Scientist: The target is streptothricin hydrolase, with this sequence: MPPTTALLVIDMQNTTVAMAHRAAETVAAIAGLSERARAAGVPVVTVRQRDADMVPGTEGWRVVPELAPREGEPVVDKTTPDSFLDTDLDAILTALGVTEVIVTGFATEICVDTTARQALSRGYDLVVVADGHTTSVRTAADADDLVPADRSIAQYNAVYRMIGWPGRRIRVRAAAEVDFGAPVGARDVRPA

The starting minibinder is: MPRDVEPMSDEELDRFYREFKAEYFRRIGAGERSAEAVKTFMTAGRRIRERDGEPPSVFAALA

Predicted complex (target, then binder):
Amino acid sequence: MPPTTALLVIDMQNTTVAMAHRAAETVAAIAGLSERARAAGVPVVTVRQRDADMVPGTEGWRVVPELAPREGEPVVDKTTPDSFLDTDLDAILTALGVTEVIVTGFATEICVDTTARQALSRGYDLVVVADGHTTSVRTAADADDLVPADRSIAQYNAVYRMIGWPGRRIRVRAAAEVDFGAPVGARDVRPA
Amino acid sequence: MPRDVEPMSDEELDRFYREFKAEYFRRIGAGERSAEAVKTFMTAGRRIRERDGEPPSVFAALA
């Protein structure tokens, strides 16, 4: 049976991960989830940011080794916070029959949130992986307007749990709680 | 404020960024994960782009 869900791994690159709060734990959560997705036949789609700070071909731009896309998996390059804007992502997901996206990656407040909101507006149901997104380390001295990273992550997770989106299903799950169901033809089809 | 953002002439900033970028890429290529190094690299790049009237990178506000 064709998959109805895809896992998005957003901007988990050497530069972004190097500044990430709880980088090792977040990478491990996404890696474990990706392996479970693959075992269940769920597409894993890698999204990469490119810009002046992350130039293609440089080490800073490369996806971290732990999350390297597998042969044959879709890879999407983007230049904005929105993984859909001016990219093939929507066409790729449509061709795969996807109706629900699971979002992970960097950064909670920027590319992850922008992509999550755009997915909802474009007609996808959404799963936010509560421990599968993160943002930069910071202190009050770094920027007056930025809250501590753990507070930002918690606040965004709380908003996704509360927000009503008529016509869409939004769920927030820890990586270990994401259930891809049985292999095709085993048990029953899991709702998205 | 990071100590590496001391006042610099345009020429000093350009030289610092070019030299630090090379060092930064070597450290990243060796697998180093240093928030300080990333923030130094991105802060210097942001200052150059602001000076030159160029748009910021997506993650510049997090540096």

Every structure and effect discussed here comes from computation, and none is measured by experiment.

In the first round, what happens with glutamine in place of Tyr17 and alanine in place of Leu62 on the binder?

Colleague: Computed binding goes down sharply, and the variant cannot be placed reliably. In the start, Tyr17 on helix 1 only grazes the target, while Leu62 on helix 3 rests against target Phe106, Ile110 and Ser136. Alanine is probably too short for that largely hydrophobic patch, though either swap could contribute. The start remains the current lead.

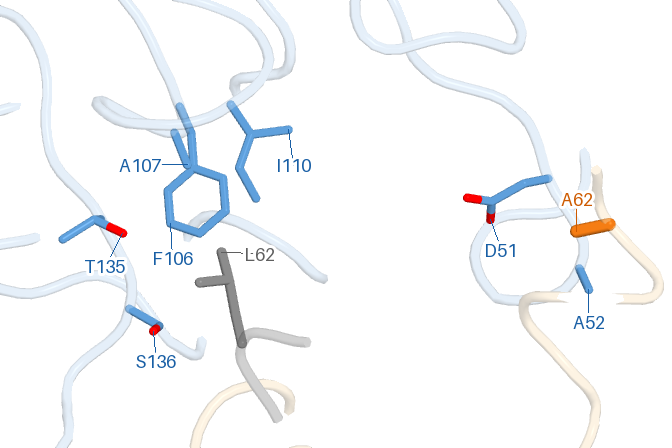
Alanine in place of Leu62, overlaid on the earlier pose near target Phe106, Ile110 and Ser136, with the old side chain gray, the new one orange and target residues blue. Here and below, any dashes link polar atoms that lie close in one sampled model; the text goes by what most predictions agree on, which may be fewer bonds.

Scientist: What about valine in place of Arg33 and arginine in place of Met42?

Colleague: Predicted binding is greatly reduced, with no trustworthy pose. Arg33, in the loop after helix 1, forms a salt bridge with target Glu66 that valine cannot make. Met42 on helix 2 lies against target Met19 and Asp53, where a charge may be hard to bury despite the nearby acid.

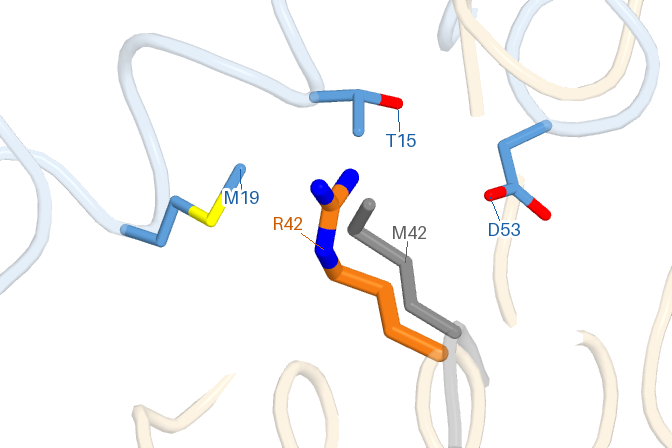
Arginine in place of Met42, overlaid on the earlier pose beside target Thr15, Met19 and Asp53.

Scientist: And proline in place of Arg33, with phenylalanine in place of Leu62?

Colleague: Computed binding goes down. Phe62 reaches further, adding target Ala107, Glu109 and Leu146, but loses the backbone hydrogen bond to Ser136. Pro33 gives up the Glu66 salt bridge, and the backbone bond between binder Ala35 and target Ala18 disappears. The extra packing apparently cannot cover those losses.

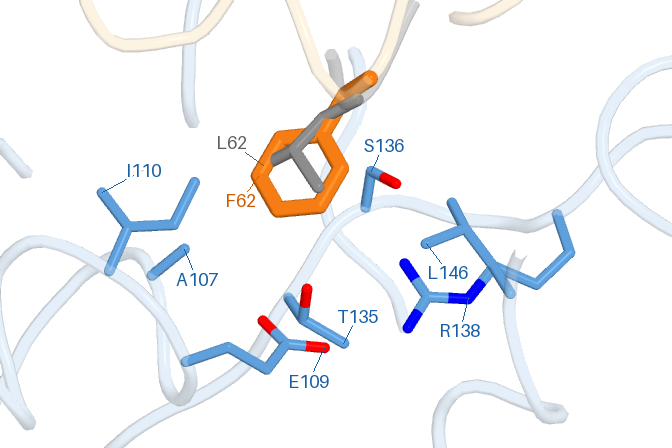
Phenylalanine in place of Leu62, among target Ala107, Glu109, Ile110, Ser136 and Leu146.

Scientist: How do glutamate in place of Tyr17 and tryptophan in place of Phe41 fare?

Colleague: Predicted binding is reduced. On helix 2, tryptophan touches target Asp53 just as phenylalanine does, gaining no partner. Glu17 loses tyrosine's light contact with target Ala52 and Asp53. Repulsion from that aspartate is possible, but the contacts explain little here.

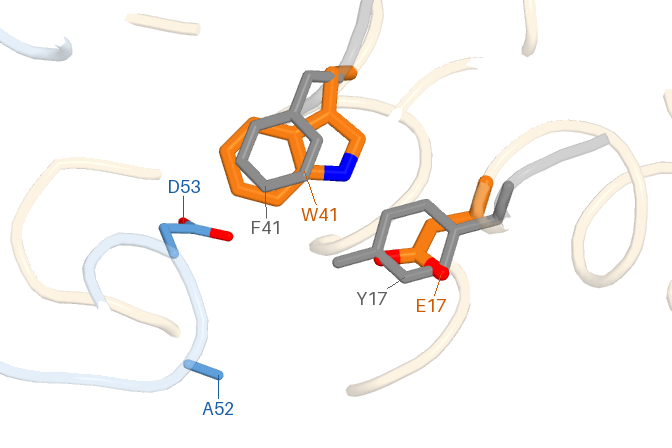
Tryptophan in place of Phe41 and glutamate in place of Tyr17, with target Ala52 and Asp53.

Scientist: Suppose we have arginine in place of Tyr17 and asparagine in place of Ser57?

Colleague: Computed binding goes down steeply. Arg17 gains a salt bridge to target Asp53 and a hydrogen bond to the Ala52 backbone, and Asn57, in the loop before helix 3, keeps serine's contacts. However, binder Arg49 loses its own bridge to Asp53, and binder Val58 its backbone bond to target Asp51. The arginines may compete, or the larger asparagine may shift the loop.

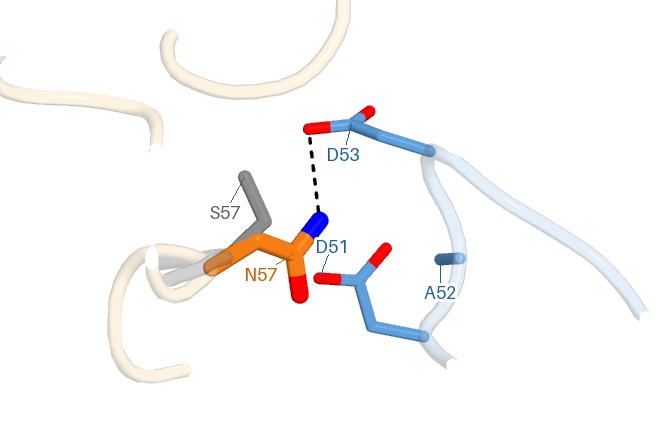
Asparagine in place of Ser57, beside target Asp51, Ala52 and Asp53.

Scientist: What comes of glutamate in place of Phe25 and tyrosine in place of Arg33?

Colleague: Predicted binding is essentially unchanged, so neither swap is kept. Glu25 on helix 1 retains contact with target Thr58 and adds a hydrogen bond to the Glu59 backbone. Tyr33 loses the Glu66 bridge and only brushes target Ala18, whose backbone bond to binder Ala35 also goes. Gain and loss may cancel.

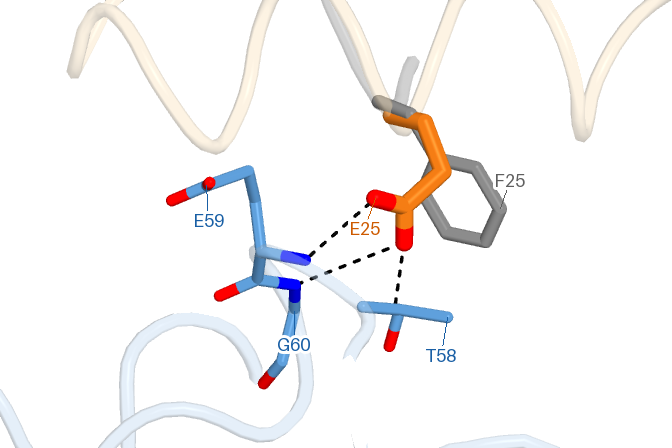
Glutamate in place of Phe25, next to target Thr58, Glu59 and Gly60.

Scientist: And tyrosine in place of Arg33 paired with asparagine in place of Tyr17?

Colleague: With that pairing, predicted binding is greatly reduced. Tyr33 touches target Ala18, but the same salt bridge and backbone bond are lost, and Asn17 makes no lasting contact. Set beside the previous round, this suggests that Glu25 compensates there, or that Tyr17 matters more than its light contact implies, perhaps by supporting the binder's fold.

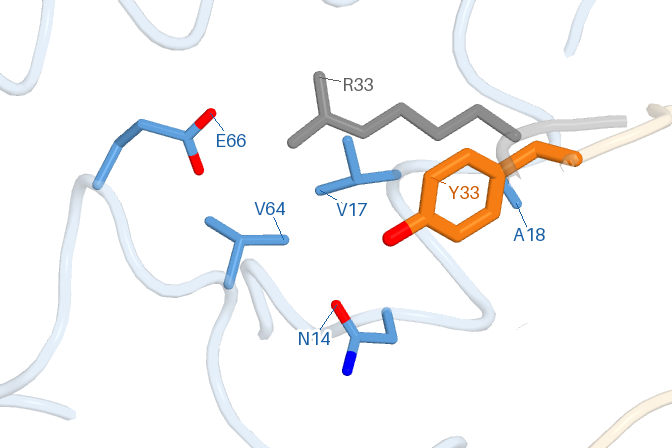
Tyrosine in place of Arg33, with target Val17, Ala18 and Glu66.

Scientist: What about leucine in place of Ala35 and asparagine in place of Arg49?

Colleague: Computed binding goes down a long way. Both sit on helix 2. Leu35 keeps contact with target Met19 and adds Val137, but loses the backbone bond to Ala18. Asn49, shorter and neutral, gives up arginine's contact with target Ala52 and its salt bridge to Asp53. Either loss could be responsible.

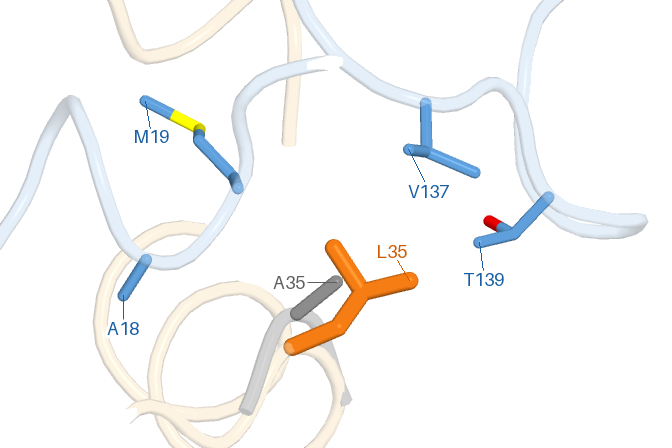
Leucine in place of Ala35, near target Ala18, Met19 and Val137.

Scientist: Next, histidine in place of Tyr17 and lysine in place of Met42?

Colleague: Predicted binding is severely reduced, and the complex is too uncertain to read contacts from. As with arginine, a positive charge at binder position 42 may suit target Met19 poorly, but Tyr17 changes too, so the cause stays open.

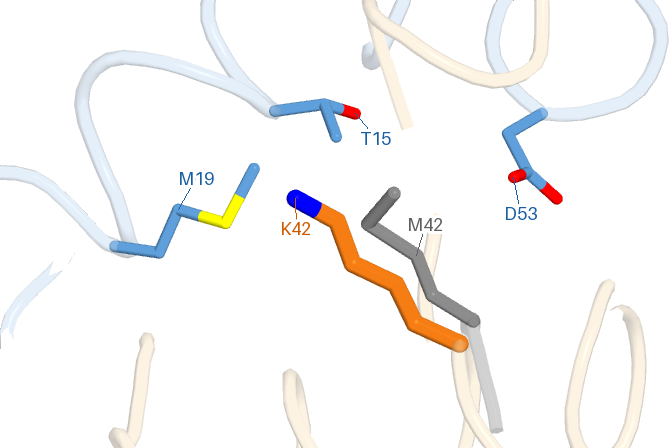
Lysine in place of Met42, overlaid on the earlier pose by target Thr15, Met19 and Asp53.

Scientist: How about histidine in place of Arg49 and asparagine in place of Leu62?

Colleague: Computed binding goes down heavily, again without a dependable pose. Histidine, short and mostly neutral, is unlikely to preserve the bridge to target Asp53, and polar asparagine is a poor chemical match for target Phe106 and Ile110. The start is still the current lead.

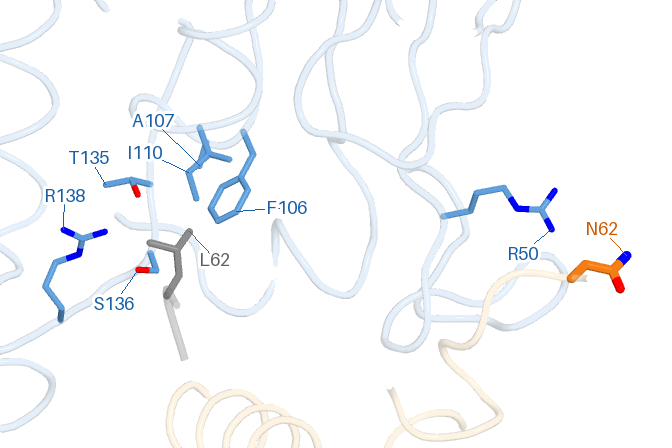
Asparagine in place of Leu62, overlaid on the earlier pose near target Phe106, Ile110 and Ser136.

Scientist: What happens with leucine in place of Ile28 and leucine in place of Val58?

Colleague: Predicted binding is improved, and this becomes the current lead. Leu28 on helix 1 meets the same target residues, Asn14 and Glu59. Leu58 on helix 3 keeps target Gln49, Pro81 and the backbone bond to Asp51, while leaving Thr80. Leucine favors helices more than these beta-branched residues do, which may help, but the contacts give no clear reason.

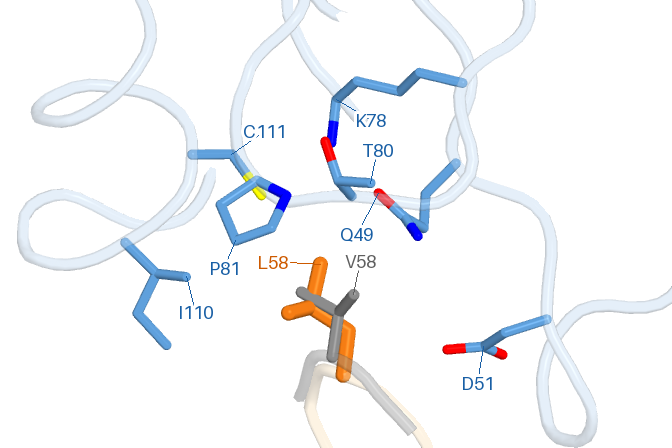
Leucine in place of Val58, among target Gln49, Asp51, Thr80 and Pro81.

Scientist: On that design, what about alanine in place of Val38 and arginine in place of Thr43?

Colleague: Computed binding goes up, and both helix 2 swaps carry forward. Thr43 has no stable partner, whereas Arg43 reaches target Thr139 with a hydrogen bond and Asp142 with a salt bridge. Ala38 touches target Ala18 and Met19 more lightly than valine, while binder Lys39 gains contact with Met19 and regains a bond to the target's Val137 backbone. The smaller residue may let the helix settle, though the two effects cannot be separated.

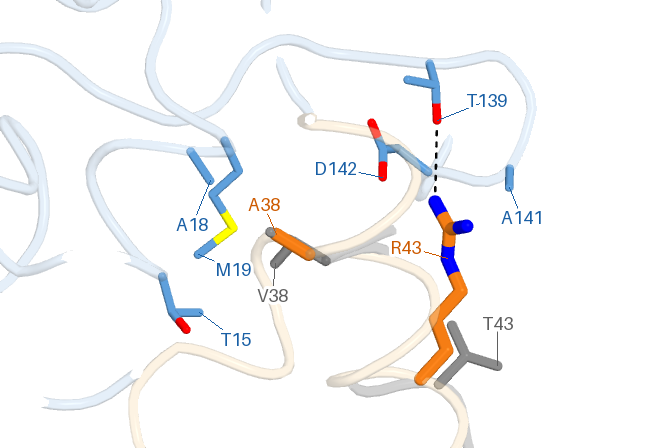
Alanine in place of Val38 and arginine in place of Thr43, with target Ala18, Met19, Thr139 and Asp142.

Scientist: And aspartate in place of Pro2, with leucine in place of Met42?

Colleague: Predicted binding is improved, making this the current lead. Position 2, in the binder's opening loop, has no steady target contact either way. Leu42 meets target Thr15, Met19 and Asp53, as methionine does. A less flexible hydrophobic side chain might fit there at lower cost, but the contacts do not settle it.

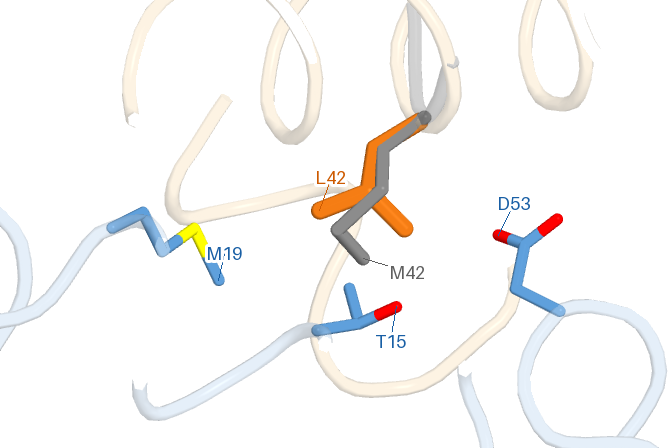
Leucine in place of Met42, beside target Thr15, Met19 and Asp53.

Scientist: How do glutamine in place of Phe25 and alanine in place of Arg33 compare?

Colleague: Computed binding goes down, so the current lead stays. Gln25 trades the ring's packing along target Thr58, Glu59 and Gly60 for hydrogen bonds to the backbone there. Ala33 loses target Val17 and the Glu66 bridge. The new bonds seem insufficient to repay those losses.

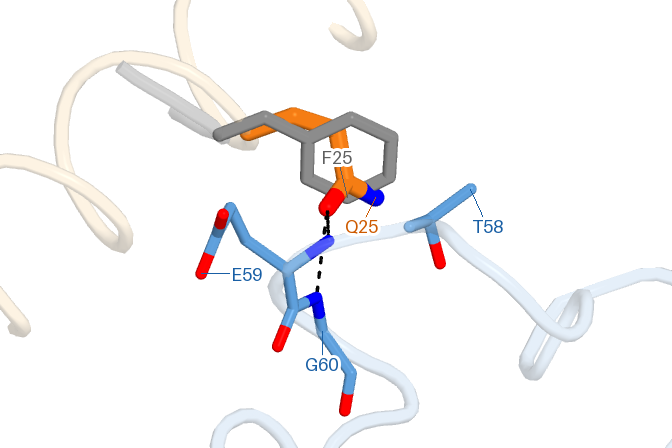
Glutamine in place of Phe25, alongside target Thr58, Glu59 and Gly60.

Scientist: What follows from asparagine in place of Phe59 and tyrosine in place of Ala63?

Colleague: Predicted binding is greatly reduced. Phe59 on helix 3 nestles among target Asp11, Thr16, Gln49, Phe106 and Cys111, while asparagine touches only Met19. At the binder's tip, Ala63 just skims target Asp142, and tyrosine adds Met19, Ser136 and a bond to the Val137 backbone. Emptying the phenylalanine's pocket probably outweighs those additions.

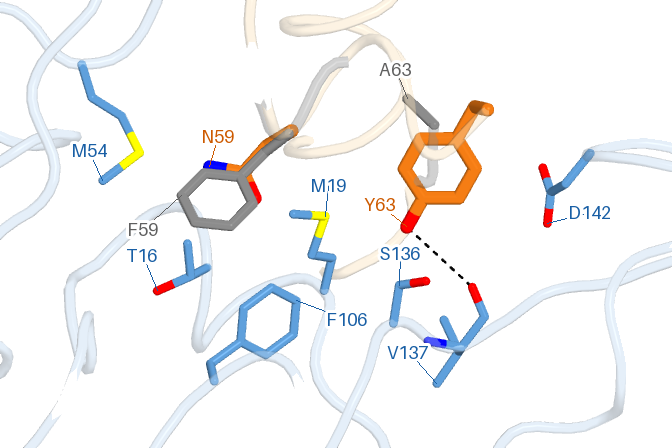
Asparagine in place of Phe59 and tyrosine in place of Ala63, with target Thr16, Met19, Phe106, Val137 and Asp142.

Scientist: What about tyrosine in place of Lys39 and serine in place of Arg43?

Colleague: Predicted binding is about unchanged, and the current lead holds. Tyr39 keeps lysine's contacts with target Met19, Val137 and Thr139, exchanging the Asp142 salt bridge for a hydrogen bond to Ser136. Ser43 has no stable partner, but in the current lead Arg43 only grazes target Ala141, so there may be little to lose.

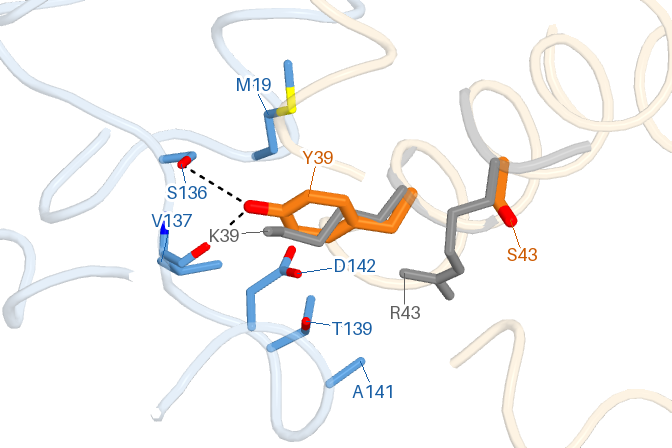
Tyrosine in place of Lys39 and serine in place of Arg43, near target Met19, Ser136, Val137, Ala141 and Asp142.

Scientist: And tyrosine in place of Arg43 with histidine in place of Ser57?

Colleague: Computed binding goes down sharply. Tyr43 makes no lasting contact. His57 lies against target Asp51 and Ala52 but loses serine's hydrogen bond to Asp53, and binder Leu58 loses its backbone bond to Asp51. That backbone bond also vanishes in the Asn57 variant, suggesting this loop needs a small residue.

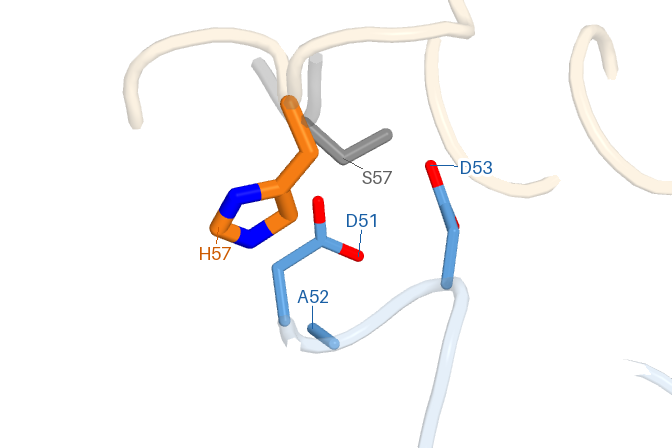
Histidine in place of Ser57, beside target Asp51, Ala52 and Asp53.

Scientist: Which design is best overall?

Colleague: The one carrying Asp2, Leu28, Ala38, Leu42, Arg43 and Leu58. Its predicted binding is greatly improved over the start, and its interface is modelled with confidence. Its sequence is: MDRDVEPMSDEELDRFYREFKAEYFRRLGAGERSAEAAKTFLRAGRRIRERDGEPPSLFAALA

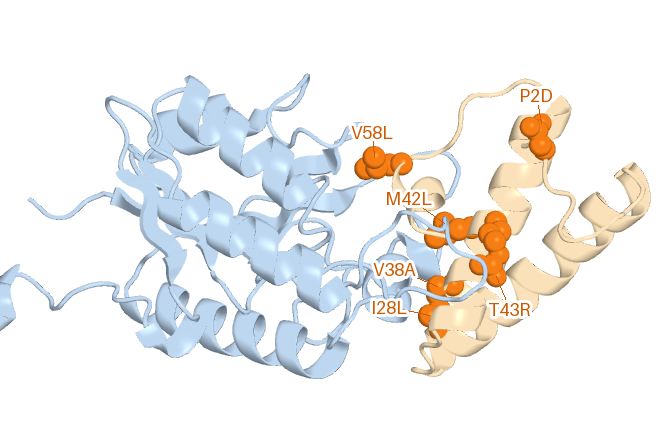
The whole final complex, with the target pale blue, the binder pale orange and side chains that differ from the start as orange spheres.

Scientist: So what does this target want from a binder?

Colleague: The predictions favor a hydrophobic helix 3, with Leu58 against target Gln49 and Pro81, Phe59 by target Phe106 and Cys111, and Leu62 on target Phe106 and Ile110. They also favor leucine at binder positions 28 and 42, and alanine at 35 and 38, facing target Ala18 and Met19.

Around that packing, they favor binder Arg49 and a small Ser57 engaging target Asp53, binder Arg33 pairing with target Glu66, and intact backbone bonds to target Ala18 and Asp51. Binder positions 39 and 43 appear more tolerant. Because the swaps come in pairs, each preference is an inference, but the predictions argue against replacing Tyr17, putting a positive charge at 42, shortening 49, enlarging 57, or placing small or polar side chains at 59 and 62.